The target is the molybdopterin synthase sulfur carrier subunit from Gammaproteobacteria: MTIKVKYFASLQESFGRAEESVELENDITTVAELWQRLTGKDSGLPDNVLTAINMEYVKADARIKDGDEVAFFPPVTGG

The starting binder is an antibody Fv with a heavy chain (HC) and a light chain (LC): VH: QVQLVQSGAEVKKPGASVKVSCKASGYTSTDDFSHWVRQAPGQGLEWMGYIFSNYRLIKYNEKFKGKATMTSDTSASTAYMELSSLRSDDTAVYYCARLGGGSPAFEYWGQGTTVTVSS VL: DIVMTQSPSTLSASVGDRVTITCKASQSVEDVLAWYQQKPGKAPKLLISDATKLQSGVPSRFSGSGSGTEFTLTISSLQPDDFATYFCQQLSLSLNTFGQGTKLEIK

In silico complex, binder last:
């Protein structure tokens, strides 16, 4: 399936891009699995990263469908 | 620590405009949503919209389209809201607000700016 | 549009009482719901996010429950500091809506 991923704030620096289109393998169905695919790491979505699918806030176990737009927002941290 | 500091109280005549500012400090990034919330005297809270200017994401509550204009200056970590063609029923306290970490909720609030519209 | 309706509009109670404030959404908001406390002349203060998640620094006598369309804020034993107005809020990137508020007064 094909989805669009958008990265906000400091995540743009970490991923080196503001957005991308992603072709997902058949066994990737959740936000948490997407995050692991995007980072290449075994760790799940950090508790302090907010996620939205199609403008609705979701949790890491939310399911992704073909054509979805997934947005990741980093935490707001004080100095 | 995150802090939102708003501009001072304004007294305006009908037909005038006003621009309220909200300066953020304690953030590691200037890129964030700035929400605006209105509270008329003795009334509840009304969400007016948000701006995330570096990503050109702006949403207005339909009630305030044409009345409010939201802008920001990310180099100054400051969000603005301008109210045009002021009427007496625009008299209210105007808050800026931002999300906190990890949850969709307004963790940080400015102190509020009182706008009074009287003839 | 989503309408958030709180009940009661005003609640009188005594120190030590258990109180419950209800918030009903006109359509499902899942668990994306926040509760705020506001005292006169002050900005609102976040108490609970995600319907049930207590914010750091908020006393454990505050709790939230519910999902979908019906939510409650409970204060298990009222303290003098708890007399205030309480608001629920649903959130999305498209629309944010507050309930009309519940004023909690000293009996």
């Amino acid at each position: 399936m094909t989805i669009k991923v958008k990265y906000f704030a400091s995540l743009q620096e970490s991923f080196g891009r503001a957005e991308e289109s992603v072709e997902l393998e058949n066994d990737i169905t959740t936000v948490a699995e997407l995050w692991q695919r995007l980072t290449g790491k075994d760790s799940g979505l950090p508790d302090n990263v907010l996620t939205a699918i199609n403008m609705e806030y979701v949790k890491a176990d939310a399911r992704i469908k073909d054509g979805d737009e997934v947005a990741f927002f980093p935490p707001v941290t004080g100095g | 620590q995150v802090q939102l500091v708003q501009s001072g109280a304004e007294v305006k005549k009908p037909g005038a405009s006003v621009k309220v500012s909200c300066k953020a400090s304690g953030y590691t990034s200037t890129d964030d949503f700035s929400h605006w919330v209105r509270q008329a005297p003795g009334q509840g809270l009304e969400w007016m919209g948000y701006i995330f200017s570096n990503y050109r994401l702006i949403k207005y509550n339909e009630k305030f389209k044409g009345k409010a204009t939201m802008t920001s200056d990310t180099s100054a970590s400051t969000a603005y809201m301008e109210l045009s063609s002021l009427r007496s029923d625009d008299t209210a306290v105007y808050y800026c607000a931002r999300l906190g970490g990890g949850s969709p909720a307004f963790e940080y609030w400015g102190q509020g700016t009182t706008v009074t519209v009287s003839s | 549009d989503i309408v958030m309706t709180q009940s009661p509009s005003t609640l009188s109670a005594s120190v030590g009482d258990r109180v419950t404030i209800t918030c009903k959404a006109s359509q499902s908001v899942e668990d994306v719901l926040a509760w705020y406390q506001q005292k006169p002349g002050k900005a609102p203060k976040l108490l609970i996010s995600d319907a049930t998640k207590l914010q750091s620094g908020v006393p454990s006598r505050f709790s939230g429950s519910g999902s979908g369309t019906e939510f409650t804020l409970t204060i298990s034993s009222l303290q003098p500091d708890d007399f205030a107005t309480y608001f629920c809020q649903q959130l999305s990137l498209s629309l944010n809506t507050f309930g009309q508020g519940t004023k909690l007064e000293i009996k």

The site is a largely hydrophobic surface formed by the target's Phe8, Ala9, Met55, Tyr57 and Phe73, along with Val76 in its C-terminal tail. The HC loops cover the two phenylalanines and reach the tail. The LC loops lie against Met55 and Tyr57, while LC Asp31 and LC Asp50 form salt bridges with the target's Lys59.

Binder residues are labelled HC or LC, and residues with neither label belong to the target. Numbering is sequential along each chain. Every structure and outcome here is computed, with nothing measured in a lab. Each step edits the current lead, which at first is the starting design.

Step 1 is LC Leu93Glu, and its predicted binding falls far behind that of the current lead. This CDR-L3 leucine nestles against Met55, Tyr57 and Phe73, and its backbone hydrogen bonds to that of Met55. With glutamate, no reliable bound structure emerges, probably because burying a charge among those hydrophobic side chains is costly.

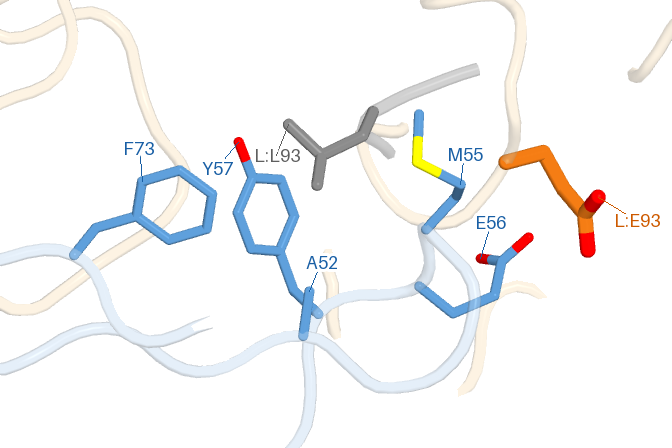
LC Leu93Glu is laid onto the earlier pose near Met55, Tyr57 and Phe73, with the old side chain gray, the new one orange and target residues blue. Dashes in these pictures mark polar contacts in a single prediction; only those that persist from model to model count as bonds in the text.

Step 2, HC Tyr55Gly, likely disfavors complex formation. The CDR-H2 tyrosine rests on Phe8 and Gln12, and hydrogen bonds to both Gln12 and the Ala9 backbone. Glycine has no side chain to do either job and makes no lasting contact, so the tyrosine stays.

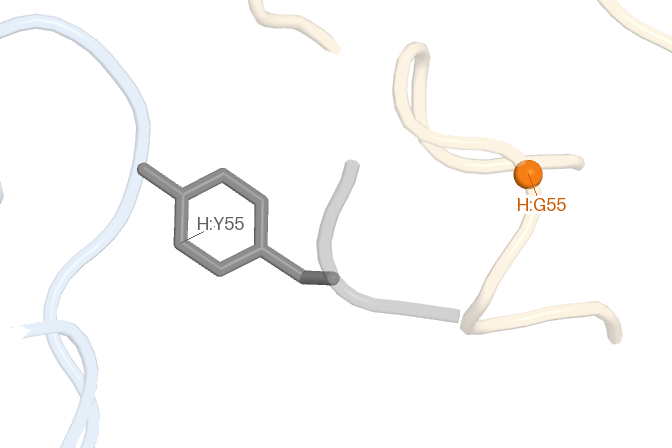
HC Tyr55Gly is shown with the old binder laid onto the new pose and no target residue near enough to draw.

In step 3, the binder bearing HC Phe33Asn and LC Leu91Ile is predicted to underperform the current lead. In CDR-H1, the phenylalanine meets Phe73, whereas the smaller, polar asparagine only grazes Val76. Leucine and isoleucine at LC 91 both just brush Tyr57, but LC Val32 loses its packing on that ring. The lost aromatic contact is a plausible cause, though the two edits cannot be separated.

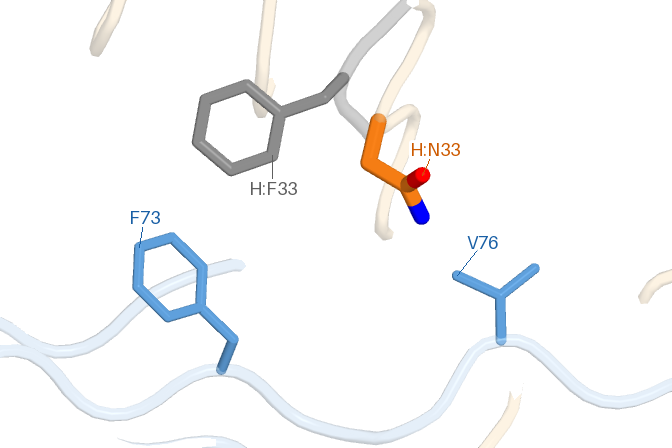
HC Phe33Asn is shown with Phe73 and Val76.

Step 4 pairs HC Asp31Met with LC Leu93Trp, a large setback in predicted binding. The CDR-H1 aspartate sits against Ala9 in the current lead, while the variant has no dependable pose to compare. Tryptophan may be too bulky for the leucine's place beside Met55 and Tyr57, but either edit could contribute.

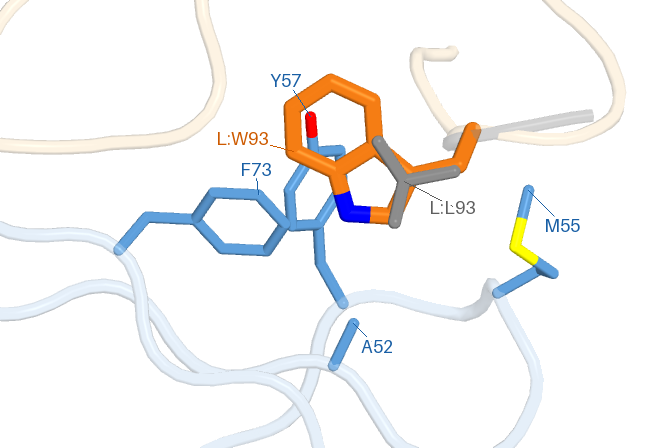
LC Leu93Trp is overlaid on the earlier pose with Ala52, Met55, Tyr57 and Phe73.

When HC Phe33Lys is applied in step 5, the hold on the target is expected to weaken sharply. The ring that lies against Phe73 gives way to a flexible, charged chain, and the binder can no longer be placed with confidence. This single edit suggests that the position needs a nonpolar partner for Phe73.

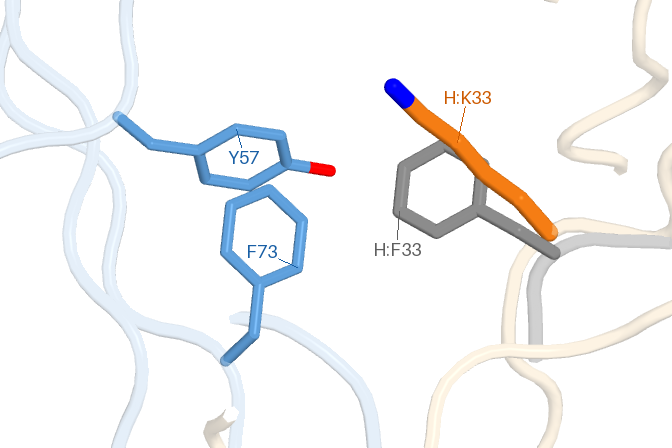
HC Phe33Lys is overlaid on the earlier pose beside Tyr57 and Phe73.

Step 6 is HC Ser34Gln, whose modelled binding trails that of the current lead. Neither residue makes steady contact with the target, and HC Leu99 even gains packing on Tyr57. The contacts do not explain the decline.

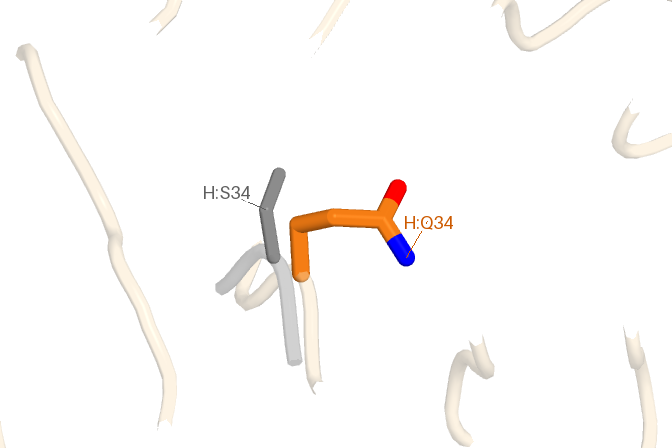
HC Ser34Gln is shown with no target residue close enough to draw.

Step 7, HC Phe52Trp, is predicted to make complex formation less favorable. This CDR-H2 phenylalanine spans Phe8 and Phe73, and with tryptophan the binding pose becomes uncertain. Both side chains are aromatic, so the larger ring system may simply fit less well.

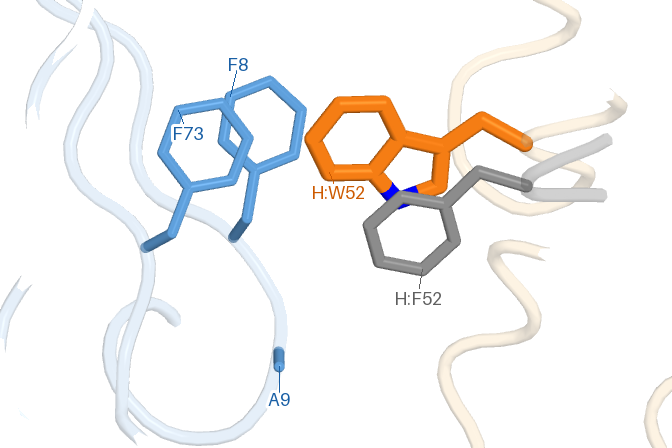
HC Phe52Trp is shown with Phe8, Ala9 and Phe73.

In step 8, the binder bearing LC Ser92Tyr is predicted to perform far below the current lead. The CDR-L3 serine only skims Met55, Glu56 and Tyr57, and the tyrosine variant finds no convincing pose. Light contact need not mean spare room: serine may fit because it is small.

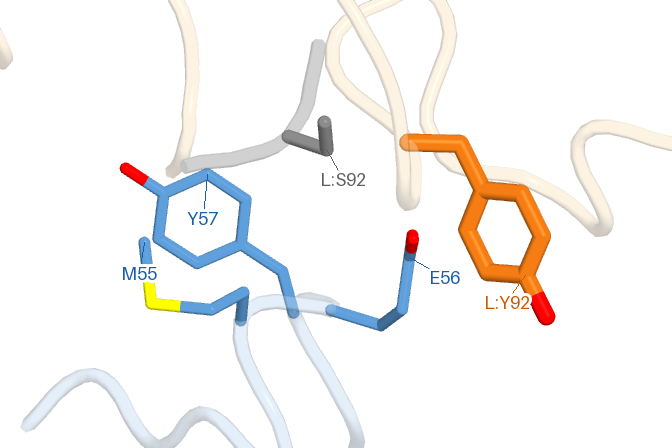
LC Ser92Tyr is laid onto the earlier pose beside Met55, Glu56 and Tyr57.

Step 9 is LC Ser92Trp, and in terms of predicted binding it is a large loss. The serine's glancing contacts again give way to an unresolved complex. An even larger ring would plausibly crowd the target and dislodge neighboring LC Leu93.

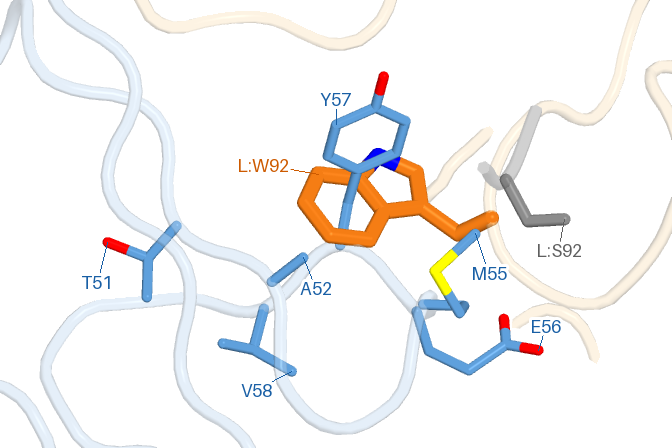
LC Ser92Trp is laid onto the earlier pose with Thr51, Ala52 and Met55 through Val58.

With HC Gly101Asp in step 10, binding is expected to strengthen. The CDR-H3 glycine hardly reaches Val76. Aspartate fits against Asn48, Pro75 and Thr77, and hydrogen bonds to the backbones of Val76 and Thr77 and to the Thr77 side chain. A carboxylate accepts hydrogen bonds well from backbone amides and hydroxyls, so it probably helps pin down the tail.

Nearby, HC Gly102 gains a backbone hydrogen bond with Asn48, HC Pro104 reaches Leu50 and HC Thr28 meets Gly78, although HC Leu57 lets go of Phe8. This variant becomes the current lead.

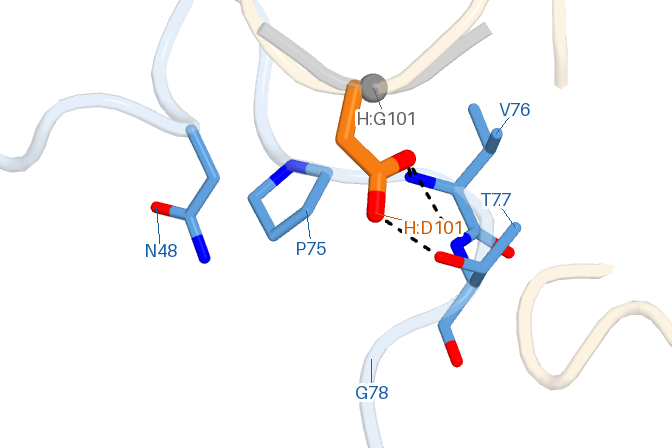
HC Gly101Asp is shown with Asn48 and Pro75 through Gly78.

Step 11 combines HC Gly102Met and LC Leu93His, and predicted binding lags far behind the current lead. Both original residues make backbone hydrogen bonds, to Asn48 and Met55 respectively, and the variant has no trustworthy pose. Methionine could crowd CDR-H3, and polar histidine could suit the leucine's surroundings poorly, but neither edit is tested alone.

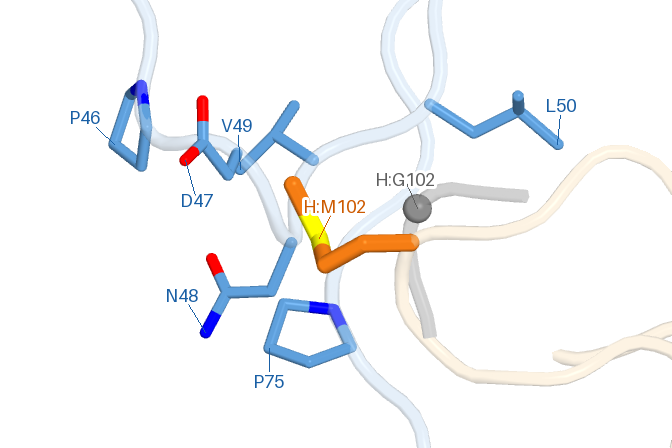
HC Gly102Met is overlaid on the earlier pose with Pro46 through Leu50 and Pro75.

Step 12, LC Leu93Tyr, is predicted to strongly disfavor complex formation. The leucine's packing on Met55, Tyr57 and Phe73 is replaced by no well-defined arrangement. Since an uncharged ring fares badly just as glutamate does, the position seems to depend on leucine's shape as well as its hydrophobicity.

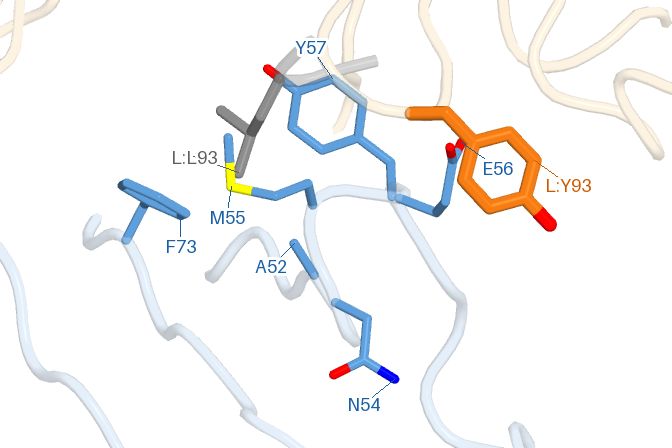
LC Leu93Tyr is overlaid on the earlier pose near Ala52, Met55, Tyr57 and Phe73.

In step 13, the binder carrying LC Ser92His is predicted to underperform the current lead by a wide margin. Serine sits lightly against Met55, Glu56 and Tyr57, while histidine leaves the binder's placement in doubt. All three rings tried here fare alike despite their different chemistry, which points to a lack of space.

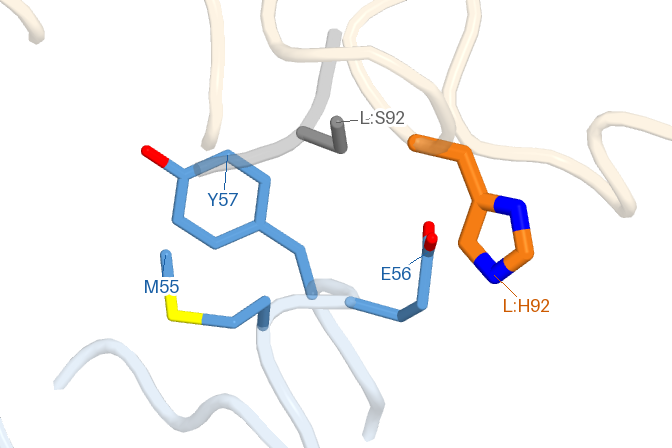
LC Ser92His is laid onto the earlier pose beside Met55, Glu56 and Tyr57.

Step 14 is HC Asn54Asp, a large improvement in predicted binding. The CDR-H2 asparagine has no steady contact, and the similarly sized aspartate only brushes Phe8, Ala9 and Gln12. Most changes lie elsewhere: HC Thr28 hydrogen bonds to the Val76 backbone, HC Asp31 settles on Ala9 and HC Leu57 returns to Phe8. Meanwhile HC Tyr55 loses its contacts with Ala9, and LC Asp50 its packing on Lys59.

The new charge may shift how the loops sit, though its own faint contacts do not explain so large a gain. The edit is carried forward alongside HC Gly101Asp.

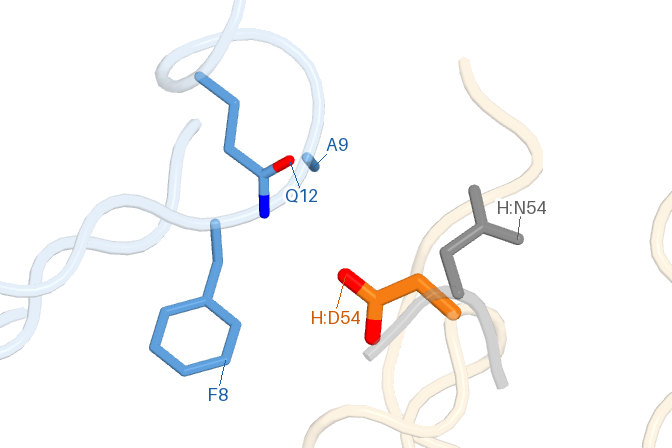
HC Asn54Asp is shown with Phe8, Ala9 and Gln12.

When HC Thr28Ser and HC Glu107Ala are applied in step 15, binding is expected to tighten. In CDR-H1, serine keeps the threonine's hydrogen bonds to the Val76 backbone, trading packing on Thr77 for a hydrogen bond to the Gly78 backbone. Neither residue at HC 107 has a steady contact. A smaller hydroxyl side chain may suit the tail, or removing the charge may help indirectly. The credit cannot be divided, and both edits join the current lead.

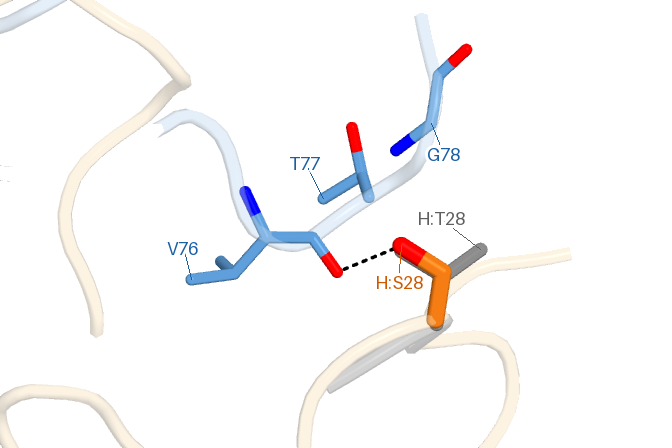
HC Thr28Ser is shown with Val76, Thr77 and Gly78.

Step 16, HC Asp31Glu, likely leaves complex formation about the same. Both acids lie against Ala9. The longer glutamate comes near the like charge of Glu13, with no evident net cost. The current lead keeps its aspartate.

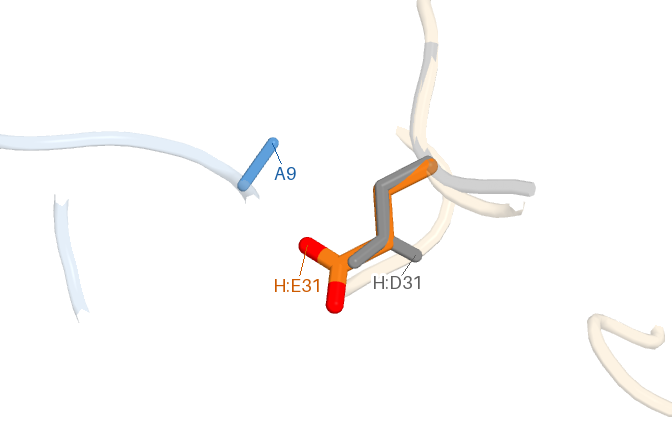
HC Asp31Glu is shown beside Ala9.

In step 17, the binder bearing HC Gly102Lys is predicted to fall far short of the current lead. Glycine's backbone hydrogen bond with Asn48 disappears, and lysine merely grazes Asp47 and Leu50. HC Pro104 also slips off Leu50, while HC Ser28 and HC Ser29 each lose a hydrogen bond to Val76. The loop probably needs glycine's small size or flexibility to approach this closely.

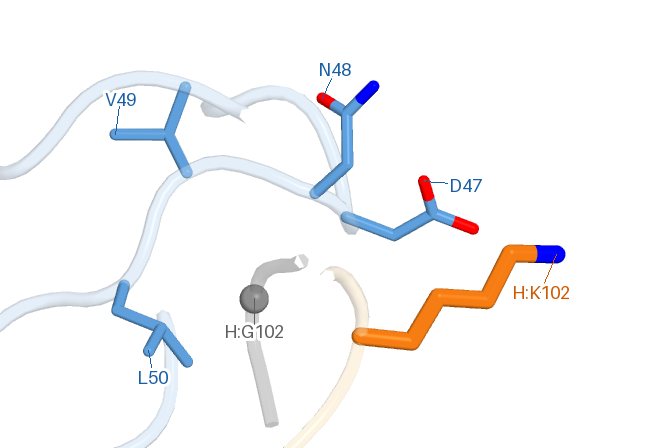
HC Gly102Lys is shown with Asp47, Asn48, Val49 and Leu50.

Step 18 pairs HC Arg56Glu with HC Asp101Pro, a move backward in predicted binding. The CDR-H2 arginine hydrogen bonds to the backbones of Tyr7 and Ala18, whereas glutamate bonds to that of Ala9, and both rest on Phe8. Proline cannot reproduce the aspartate's hydrogen bonds and only skims Val76. HC Ser28 loses its bonds to Val76 and HC Val2 leaves Thr77, though HC Tyr27 gains contact with Gly78 and HC Phe52 with Ala9. A looser grip on the tail is a reasonable explanation, but neither edit is isolated, and neither is kept.

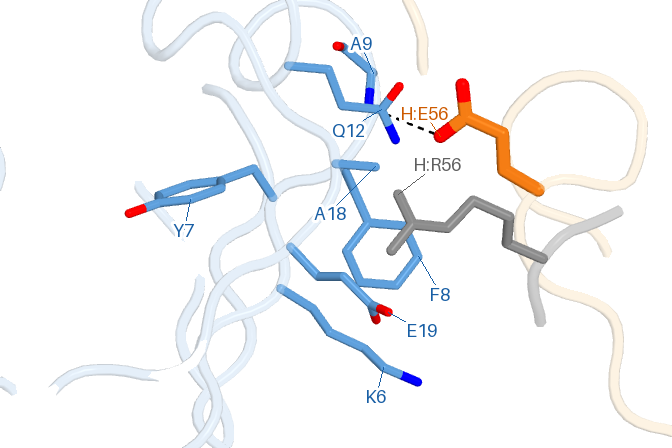
HC Arg56Glu is shown with target residues including Tyr7, Phe8, Ala9 and Ala18.

The best design of the series carries HC Thr28Ser, HC Asn54Asp, HC Gly101Asp and HC Glu107Ala, and its predicted binding ranks far above the start: VH: QVQLVQSGAEVKKPGASVKVSCKASGYSSTDDFSHWVRQAPGQGLEWMGYIFSDYRLIKYNEKFKGKATMTSDTSASTAYMELSSLRSDDTAVYYCARLGDGSPAFAYWGQGTTVTVSS VL: DIVMTQSPSTLSASVGDRVTITCKASQSVEDVLAWYQQKPGKAPKLLISDATKLQSGVPSRFSGSGSGTEFTLTISSLQPDDFATYFCQQLSLSLNTFGQGTKLEIK

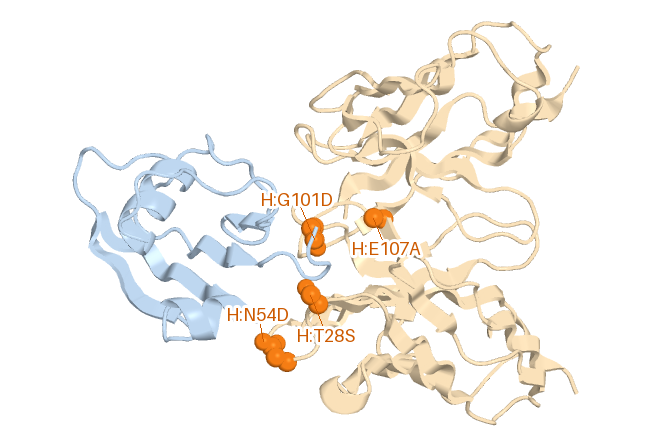
The whole final complex is shown with the target pale blue, the binder pale orange and the side chains that differ from the start as orange spheres.

Against this target, the predictions favor a closely fitted hydrophobic center. That means phenylalanines at HC 33 and HC 52 facing the Phe8 and Phe73 patch, and leucine at LC 93 against Ala52, Met55, Tyr57 and Phe73. Around it, the confidently modelled final complex has HC Pro104 on Leu50 and Tyr57, LC Asp31 and LC Asp50 paired with Lys59, and HC Arg56 bonded to the target backbone.

They also favor small polar residues that hydrogen bond to the tail, most clearly HC Asp101, with HC Ser28 and HC Ser29 alongside. Aspartate is strongly preferred to asparagine at HC 54, apparently for indirect reasons. Tyrosine ranks above glycine at HC 55, at least in the starting design.

The changes they disfavor are charge in the hydrophobic center, a larger ring at HC 52, aromatic side chains at LC 92 or LC 93, and long side chains in place of HC Gly102 or HC Ser34.